The target was phosphoglycolate phosphatase from Alphaproteobacteria.

Target sequence: MTNDRIDAIVFDLDGTLIDSAPDLRAALNVFLVTQGRSEIDLATVHRMIGDGSTVFVRQAMEMTGDPADETELPAMVRAYLDIYEANVAVLTEPYDGVLDTLAAIKKAGYRTGVCTNKPQAAALGVLDALGLAPHIDAVGGGDHYPERKPHPGHLLGLLNDLGVDPGRTIMVGDNEHDAAAAEGAGAEFVLMSYGYARKPLDQIPAAARLDRFTDLPDVIARLDRSPSS

Starting minibinder sequence: MTEYERRREKERRELGMVIRELNKHAKEVGPKYRFVVKDMDTGEIKEFFAGPDFDPAKFVKQFAKDFPGIKVIDAKVLN

Structure prediction before any mutation:
Amino acid sequence: MTNDRIDAIVFDLDGTLIDSAPDLRAALNVFLVTQGRSEIDLATVHRMIGDGSTVFVRQAMEMTGDPADETELPAMVRAYLDIYEANVAVLTEPYDGVLDTLAAIKKAGYRTGVCTNKPQAAALGVLDALGLAPHIDAVGGGDHYPERKPHPGHLLGLLNDLGVDPGRTIMVGDNEHDAAAAEGAGAEFVLMSYGYARKPLDQIPAAARLDRFTDLPDVIARLDRSPSS
Amino acid sequence: MTEYERRREKERRELGMVIRELNKHAKEVGPKYRFVVKDMDTGEIKEFFAGPDFDPAKFVKQFAKDFPGIKVIDAKVLN
């Protein structure tokens, strides 16, 4: 068969499917007010996304005053997440064409997953609120498996739940953590250019680089037909 | 008018009264905090200010309970 090499497409969430930085900033700044700290602007928040909520809060505290006491940091992260989880889809929107493109990918017969450093509850909440959940077969948040991106164990855990071989998987993401997780798992990687990458895009290895999510089905079809990666 | 619509109108009216009281006090004593909120049904955005005797941690918890149809979209400490 000329197009039977790929079984699953796995997506990052923040910076790939959804533009979540405005809601992350809103929740972060509410939390910072409760700490007596100065606000952080949107451009700075863009550079803070991708490493999970603990890193996000730790960095925010370091930037706005004395560093967080590491023994108190889990309580601070919980306080931040309580705010964010109540407000996951206030300003957040899917990127252009994401909803229809996900539906087309599912209709074409691929299994779909989300592999995100966002905590599981918040990931499920935003996918549901934005109408994306019907098109996603499994979700692996940052607290759902023992390992997180860039560690390949995050992606491998999700693929085990999907019942799919990493070698028959395309990972779609926007940053270097996605690329590293895919490489370590043995999956193909497609890079979206519009997200929250902190490395220059040309330094992130990928099988393809796309400016628009709506171009993804053609790239998937091409990779599905390739005799080998 | 549905029960939901009556509840939401009550929330908007009560928010208006709370905002007026907070803004009045902040003007009298000097504002320390600024909040921006969004009504999730109408899309209306409002800001308000609070003075130095305001407890933002207590406020954040209570606001979510009292005004479930209104979300805080920005906050900062002034000066």
């Amino acid at each position: 068969m000329t197009n039977d090499r790929i079984d699953a497409i796995v997506f990052d969430l923040d910076g790939t499917l959804i533009d979540s930085a405005p809601d992350l900033r809103a929740a972060l700044n509410v939390f910072l007010v409760t700490q007596g700290r100065s606000e952080i602007d949107l451009a700075t928040v863009h550079r803070m996304i991708g490493d999970g909520s603990t890193v996000f809060v730790r960095q925010a505290m370091e930037m706005t005053g004395d560093p967080a006491d590491e023994t108190e940091l889990p309580a601070m992260v919980r306080a931040y997440l309580d705010i964010y989880e109540a407000n996951v889809a206030v300003l957040t929107e899917p990127y252009d064409g994401v909803l229809d493109t996900l539906a087309a990918i599912k209709k074409a017969g691929y299994r779909t997953g989300v592999c995100t450093n966002k905590p599981q509850a918040a990931a499920l909440g935003v996918l549901d609120a934005l109408g994306l959940a019907p098109h996603i077969d499994a979700v692996g948040g940052g607290d759902h498996y023992p390992e997180r991106k860039p560690h390949p164990g995050h992606l491998l855990g999700l693929l085990n739940d999907l019942g799919v071989d990493p070698g028959r998987t395309i990972m779609v993401g926007d940053n270097e953590h996605d690329a590293a997780a895919a490489e370590g798992a043995g999956a193909e990687f497609v890079l979206m250019s519009y997200g929250y990458a902190r490395k220059p895009l040309d330094q992130i290895p990928a099988a393809a680089r796309l400016d628009r999510f709506t171009d993804l089905p053609d790239v998937i079809a091409r990779l599905d037909r390739s005799p080998s990666s | 008018m549905t029960e939901y619509e009556r509840r939401r109108e009550k929330e908007r009216r009560e928010l208006g009264m709370v905002i007026r009281e907070l803004n009045k006090h902040a003007k009298e004593v000097g504002p320390k905090y600024r909040f921006v909120v969004k009504d999730m049904d109408t899309g209306e955005i409002k800001e308000f200010f609070a003075g130095p005797d305001f407890d933002p941690a207590k406020f954040v918890k209570q606001f979510a309970k009292d005004f479930p149809g209104i979300k805080v979209i920005d906050a900062k400490v002034l000066n």

All structures and binding outcomes described here were computational predictions, and none was measured experimentally.

The first candidate carried Val77Ile, in the third strand of the binder, and was predicted to bind better than the starting design. Valine had rested against the target's Val33 and Gly36, where a helix gives way to a loop. Isoleucine kept these contacts and also reached Arg37, although the binder's Phe35 lost touch with Val33. The added carbon probably extended the packing while preserving the branched shape that suits a strand. This became the best design so far.

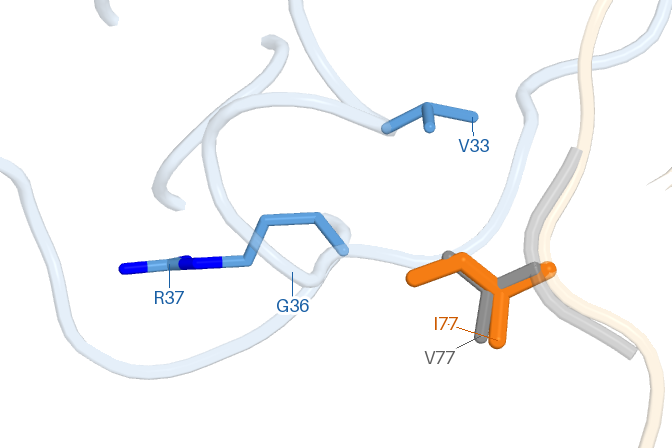
Val77Ile beside the target's Val33, Gly36 and Arg37, with the old side chain in gray, the new one in orange and target residues in blue. These views use one predicted model apiece and draw its polar contacts as dashes; the text goes by what most predictions agree on, which may be fewer bonds.

Ala57Leu, in the binder's second helix, left predicted binding essentially unchanged. Alanine had lain against the target's Thr34, whereas leucine only grazed it. The larger side chain apparently found no further surface to cover, and alanine was retained.

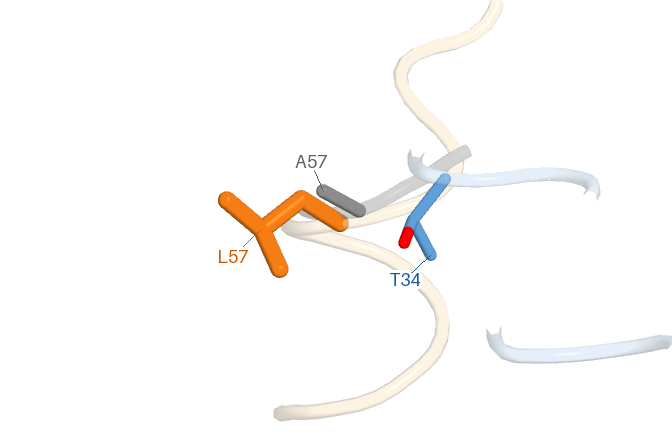
Ala57Leu near the target's Thr34.

Gln62Lys, in the same helix, was expected neither to help nor to hurt. Neither residue made a lasting contact with the target, so the added positive charge had no evident partner there. The mutation was not kept.

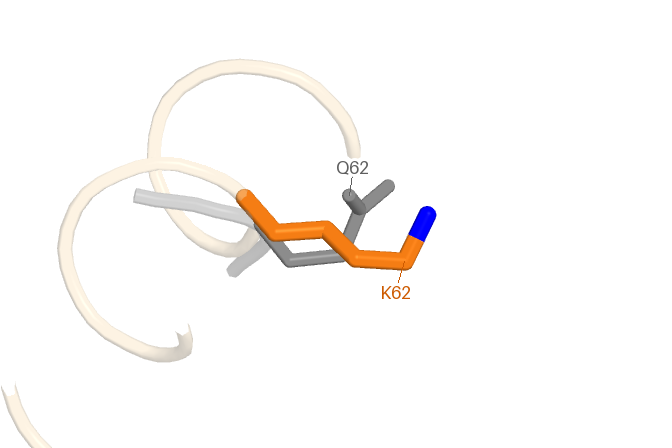
Gln62Lys, with no target residue near enough to be drawn.

With Ile77Tyr, the binder was predicted to bind far worse than the best design so far. Tyrosine still met the target's Gly36 and Arg37 but gave up Val33, and the binder's Lys38 lost its hydrogen bond to the backbone of the target's Val90. A long, flat ring seemed unable to nestle against Val33 as the compact aliphatic side chains had. Isoleucine stayed.

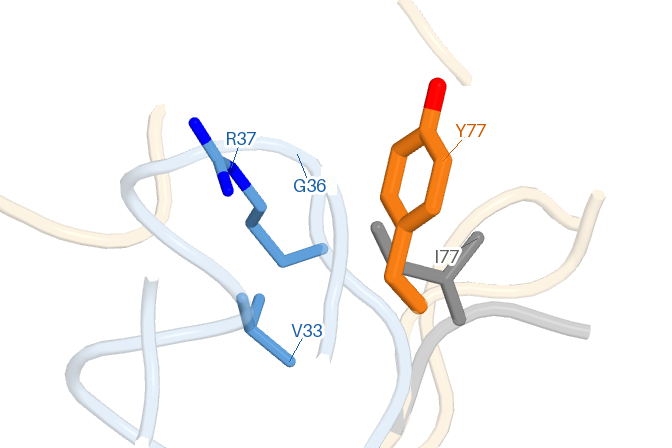
Ile77Tyr with the target's Val33, Gly36 and Arg37.

Lys38Val, in the binder's first strand, made no appreciable difference to predicted binding. Valine could not reproduce the lysine's hydrogen bond to the backbone of the target's Val90 and only brushed that residue, while the binder's Ala75 lost contact with the target's Val33. The hydrogen bond therefore appeared dispensable, but the mutation offered no gain and was dropped.

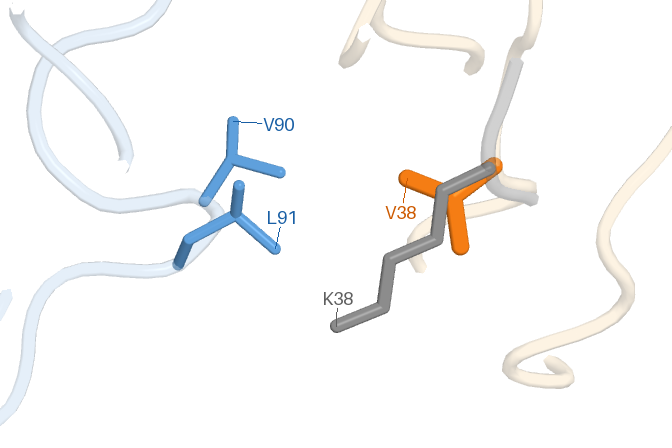
Lys38Val near the target's Val90 and Leu91.

The next candidate, Lys76Tyr in the third strand, was predicted to bind worse. Both side chains lay against Glu39 in a target loop, so the contacts alone did not explain the decline. A bulky, uncharged ring may have been a poorer neighbor for the carboxylate than a flexible, positive lysine, which was retained.

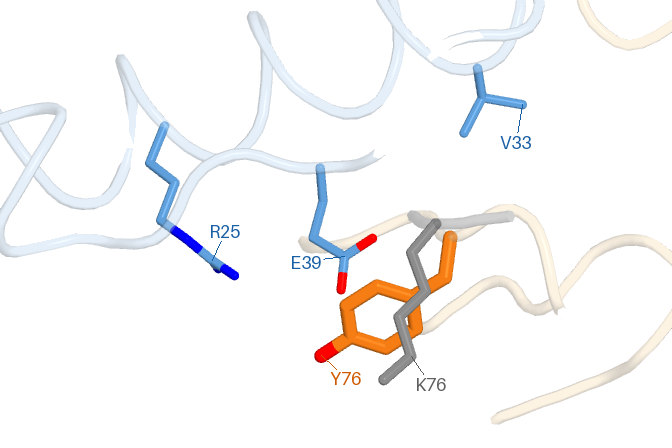
Lys76Tyr among the target's Arg25, Val33 and Glu39.

Ile73Phe, in the same strand, was expected to hurt binding severely. Isoleucine had packed against Leu91 in another target loop, and phenylalanine touched both Leu91 and Val90. No lost contact accounted for the result, though the rigid ring may have fitted this nonpolar patch less well than a branched chain. The mutation was rejected despite its wider reach.

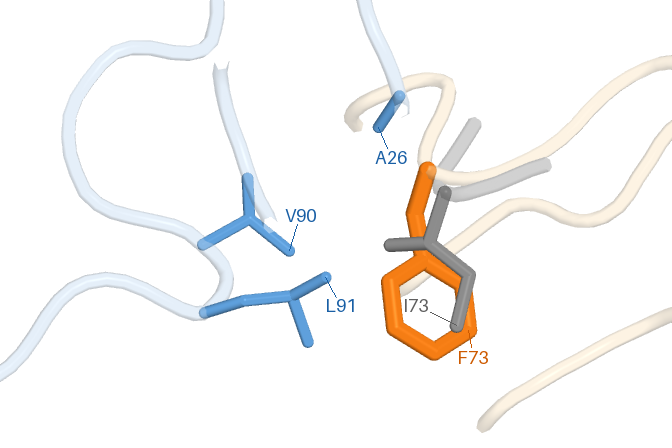
Ile73Phe with the target's Ala26, Val90 and Leu91.

Lys71Glu reversed a charge in the third strand, and the candidate was predicted to bind much worse. Lysine had formed a hydrogen bond to the backbone of the target's Ala86, at the end of a helix, and leaned on Val90. Glutamate still touched Val90, and packed against and hydrogen-bonded to Asn87, but the bond to Ala86 was gone. Backbone carbonyls at a helix end favor a positive hydrogen-bond donor, which plausibly explained why glutamate could not compensate. Lysine was kept.

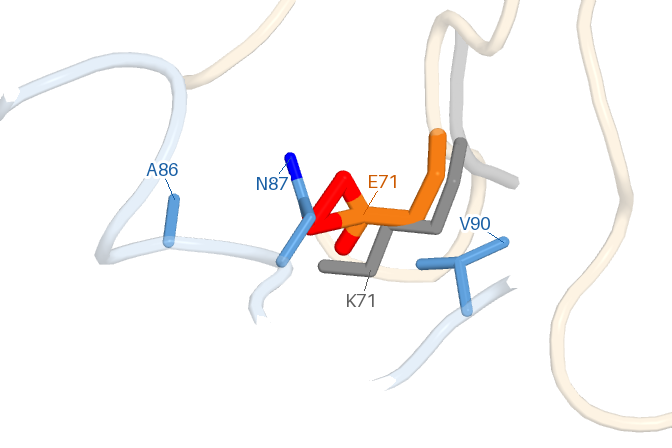
Lys71Glu beside the target's Ala86, Asn87 and Val90.

Ala75Glu, also in the third strand, was predicted to bind far worse and was discarded. Alanine had sat against Val30 and Val33 on a target helix, whereas the variant could not be placed on the target with confidence. A longer, charged side chain was probably hard to accommodate in so close and nonpolar a site.

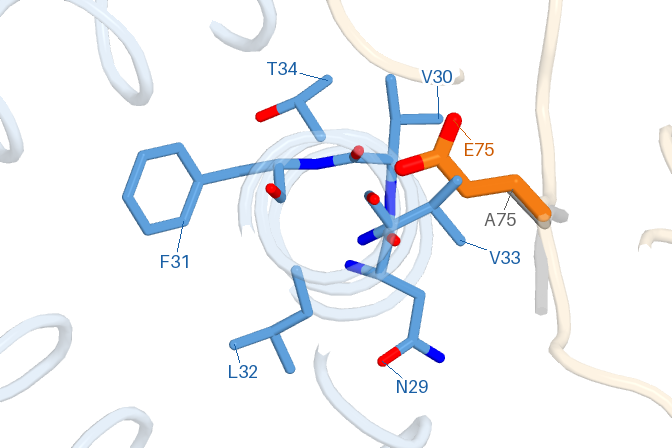
Ala75Glu laid onto the earlier design's pose, with the target's Asn29 through Thr34.

In the binder's first strand, Tyr33Glu was likewise expected to hurt greatly. The tyrosine had covered the target's Val33, and with glutamate no reliable binding arrangement emerged. Exchanging a broad ring for a carboxylate presumably removed nonpolar packing and may also have disturbed the binder's own fold. Tyrosine remained.

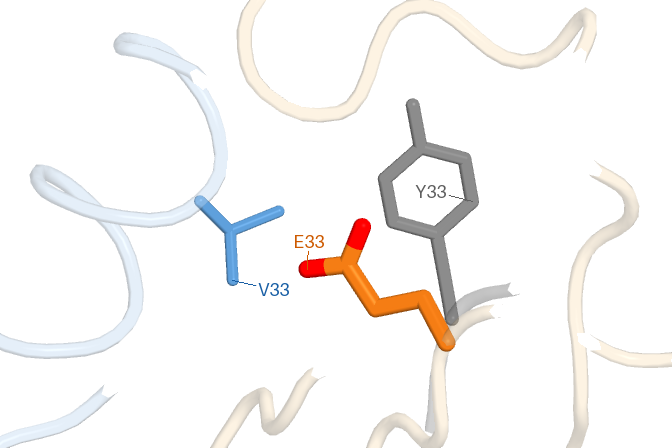
Tyr33Glu laid onto the earlier design's pose, next to the target's Val33.

The candidate bearing Ala75Leu was predicted to bind much worse as well. Leucine preserved the contacts with the target's Val30 and Val33, but elsewhere the binder's Lys71 lost its hydrogen bond to the target's Ala86, and the binder's Val72 came away from Val30. Taken with the glutamate result, this suggested a shortage of room, with even a nonpolar replacement pushing the strand off the helix. Alanine was again retained.

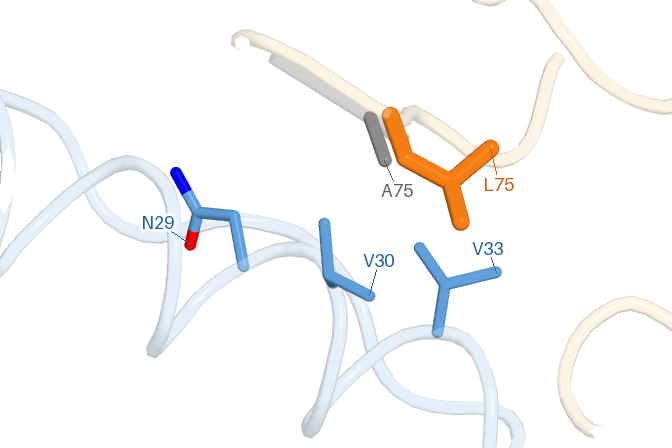
Ala75Leu against the target's Asn29, Val30 and Val33.

Lys76Phe was expected to hurt binding and was set aside. Like lysine and tyrosine, phenylalanine rested on the target's Glu39. The similar outcomes of the two aromatic residues pointed to the ring, rather than the tyrosine hydroxyl, as the likely difficulty beside this acidic residue.

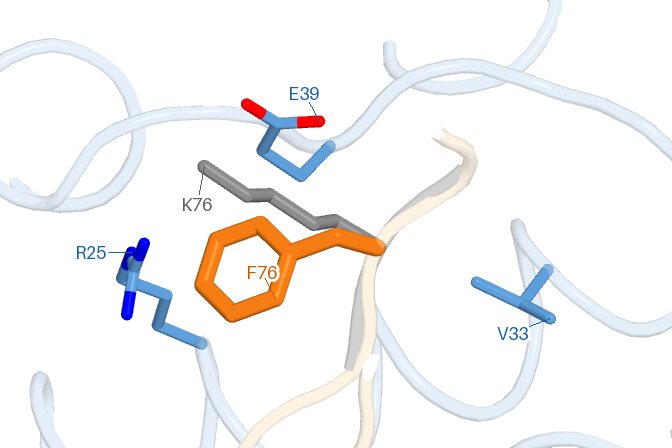
Lys76Phe among the target's Arg25, Val33 and Glu39.

Val72Trp, in the third strand, was predicted to bind better. Valine had touched only the target's Val30, while tryptophan spanned Val30 and Asn87, and its backbone formed a hydrogen bond to Asn87. Elsewhere, the binder's Phe35 regained the target's Val33 and the binder's Val60 reached Thr34, whereas Lys38 lost its bond to the target's Val90 and Ala75 its contact with Val33. The large ring probably filled space that valine had left open and resettled the interface. This candidate, which also carried Ile77, became the best design so far.

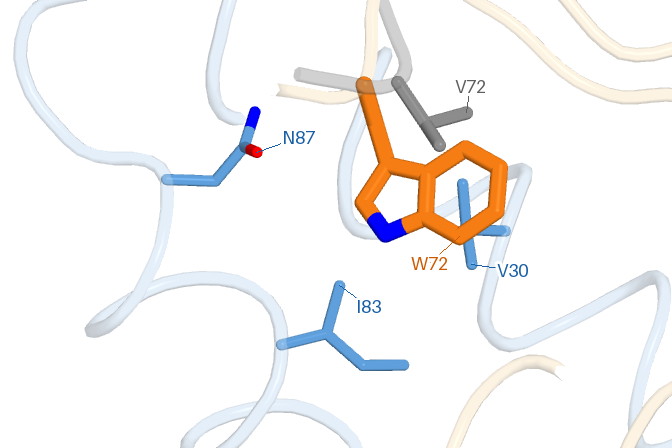
Val72Trp with the target's Val30, Ile83 and Asn87.

Trp72Phe was then predicted to bind about as well as that design. Phenylalanine no longer packed against the target's Asn87, but it kept the Val30 contact and the backbone hydrogen bond to Asn87. Either aromatic ring thus seemed sufficient, and tryptophan stayed in place.

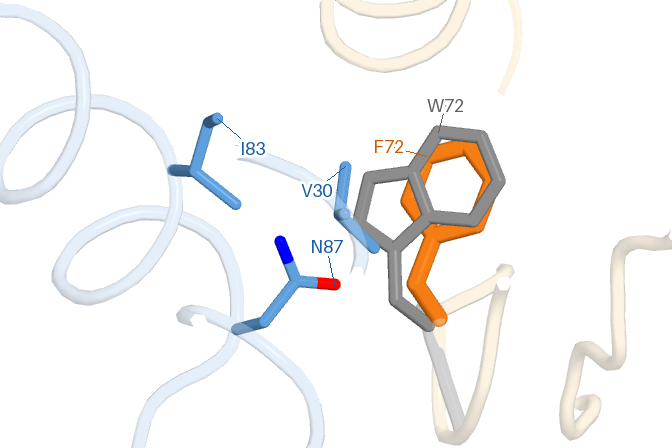
Trp72Phe with the target's Val30, Ile83 and Asn87.

Asp74Pro, further along the strand, was expected to hurt binding badly. Aspartate had formed a salt bridge with the target's Arg25, while lying near the similarly charged Glu39, and the proline variant yielded no dependable position on the target. Besides removing the charge, proline lacks a backbone amide hydrogen and restricts the chain, so it may have distorted the strand that carried much of the interface. It was not adopted.

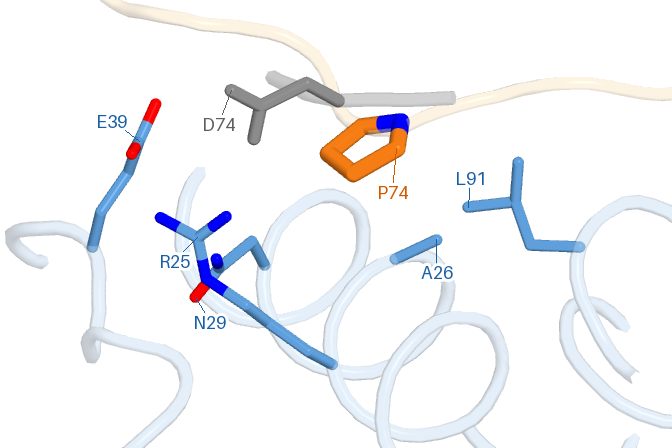
Asp74Pro with the target's Arg25, Ala26, Asn29, Glu39 and Leu91.

Ala57Leu, now made in the design containing Trp72, again left predicted binding about level. This time leucine settled against the target's Thr34, as alanine did, but it gained no new partner. Extra bulk on this part of the binder's helix appeared tolerated without benefit, and alanine remained.

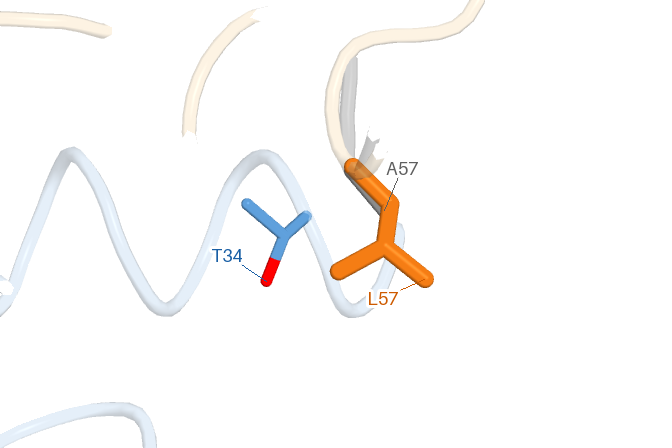
Ala57Leu beside the target's Thr34.

Asp74Glu was expected to have little effect and was not carried forward. The longer side chain made only a glancing contact with the target's Arg25 in place of the salt bridge, but it also no longer sat close to Glu39. Lost attraction and relieved repulsion may have offset each other. The result suggested that proline's penalty had involved more than the missing salt bridge.

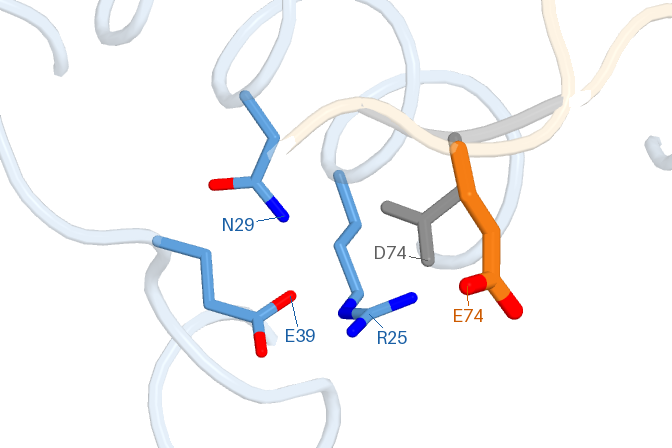
Asp74Glu near the target's Arg25, Asn29 and Glu39.

With Lys76Ala, the binder was predicted to bind much as before. In the best design so far, lysine both lay against the target's Glu39 and formed a salt bridge with it. Alanine kept only the packing, while the binder's Asp74 gained a hydrogen bond to the target's Asn29. The positive charge thus seemed inessential, making bulk or shape the likelier cause of the earlier aromatic penalties. Lysine was left in place.

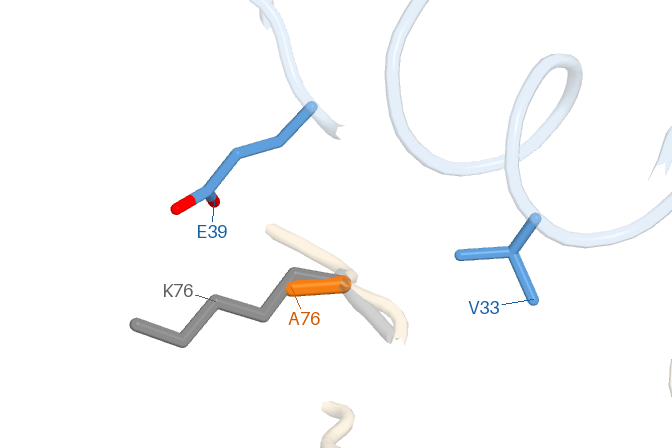
Lys76Ala near the target's Val33 and Glu39.

The best design overall combined Val77Ile and Val72Trp. It was predicted to bind far better than the starting design, with a confidently modelled interface.

Final sequence: MTEYERRREKERRELGMVIRELNKHAKEVGPKYRFVVKDMDTGEIKEFFAGPDFDPAKFVKQFAKDFPGIKWIDAKILN

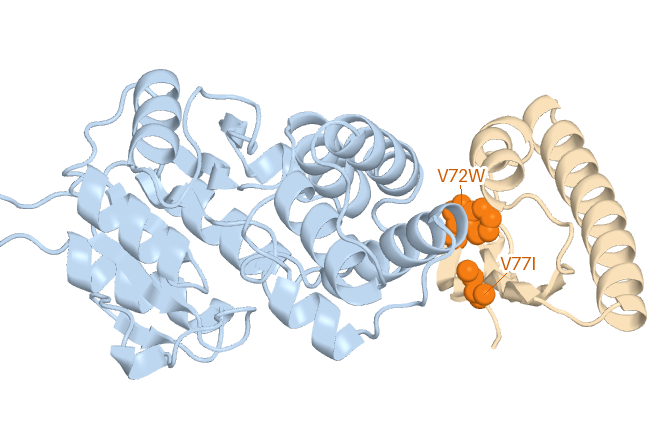
The final complex, with the target in pale blue, the binder in pale orange and the side chains that differ from the start as orange spheres.

Taken together, the predictions favored a binder whose third strand, from position 71 to 77, fitted closely along the target's Val30 and Val33 helix and the neighboring loops. They favored lysine at 71 for the backbone of the target's Ala86, an aromatic ring at 72 against Val30, isoleucine at 73 against Leu91, a small alanine at 75 against Val30, and isoleucine at 77 across Val33, Gly36 and Arg37. Outside that strand, the binder's Tyr33 was preferred to glutamate over the target's Val33, and its second helix supplied further packing around Thr34.

Either acidic residue served at binder position 74, lysine or alanine served at 76, and the mutations at 38, 57 and 62 mattered little. The predictions disfavored glutamate at binder positions 33 and 71, proline at 74, larger side chains at 75, and aromatic rings at 73, 76 and 77. Added bulk was expected to help only at 72 and, in the form of one extra carbon, at 77.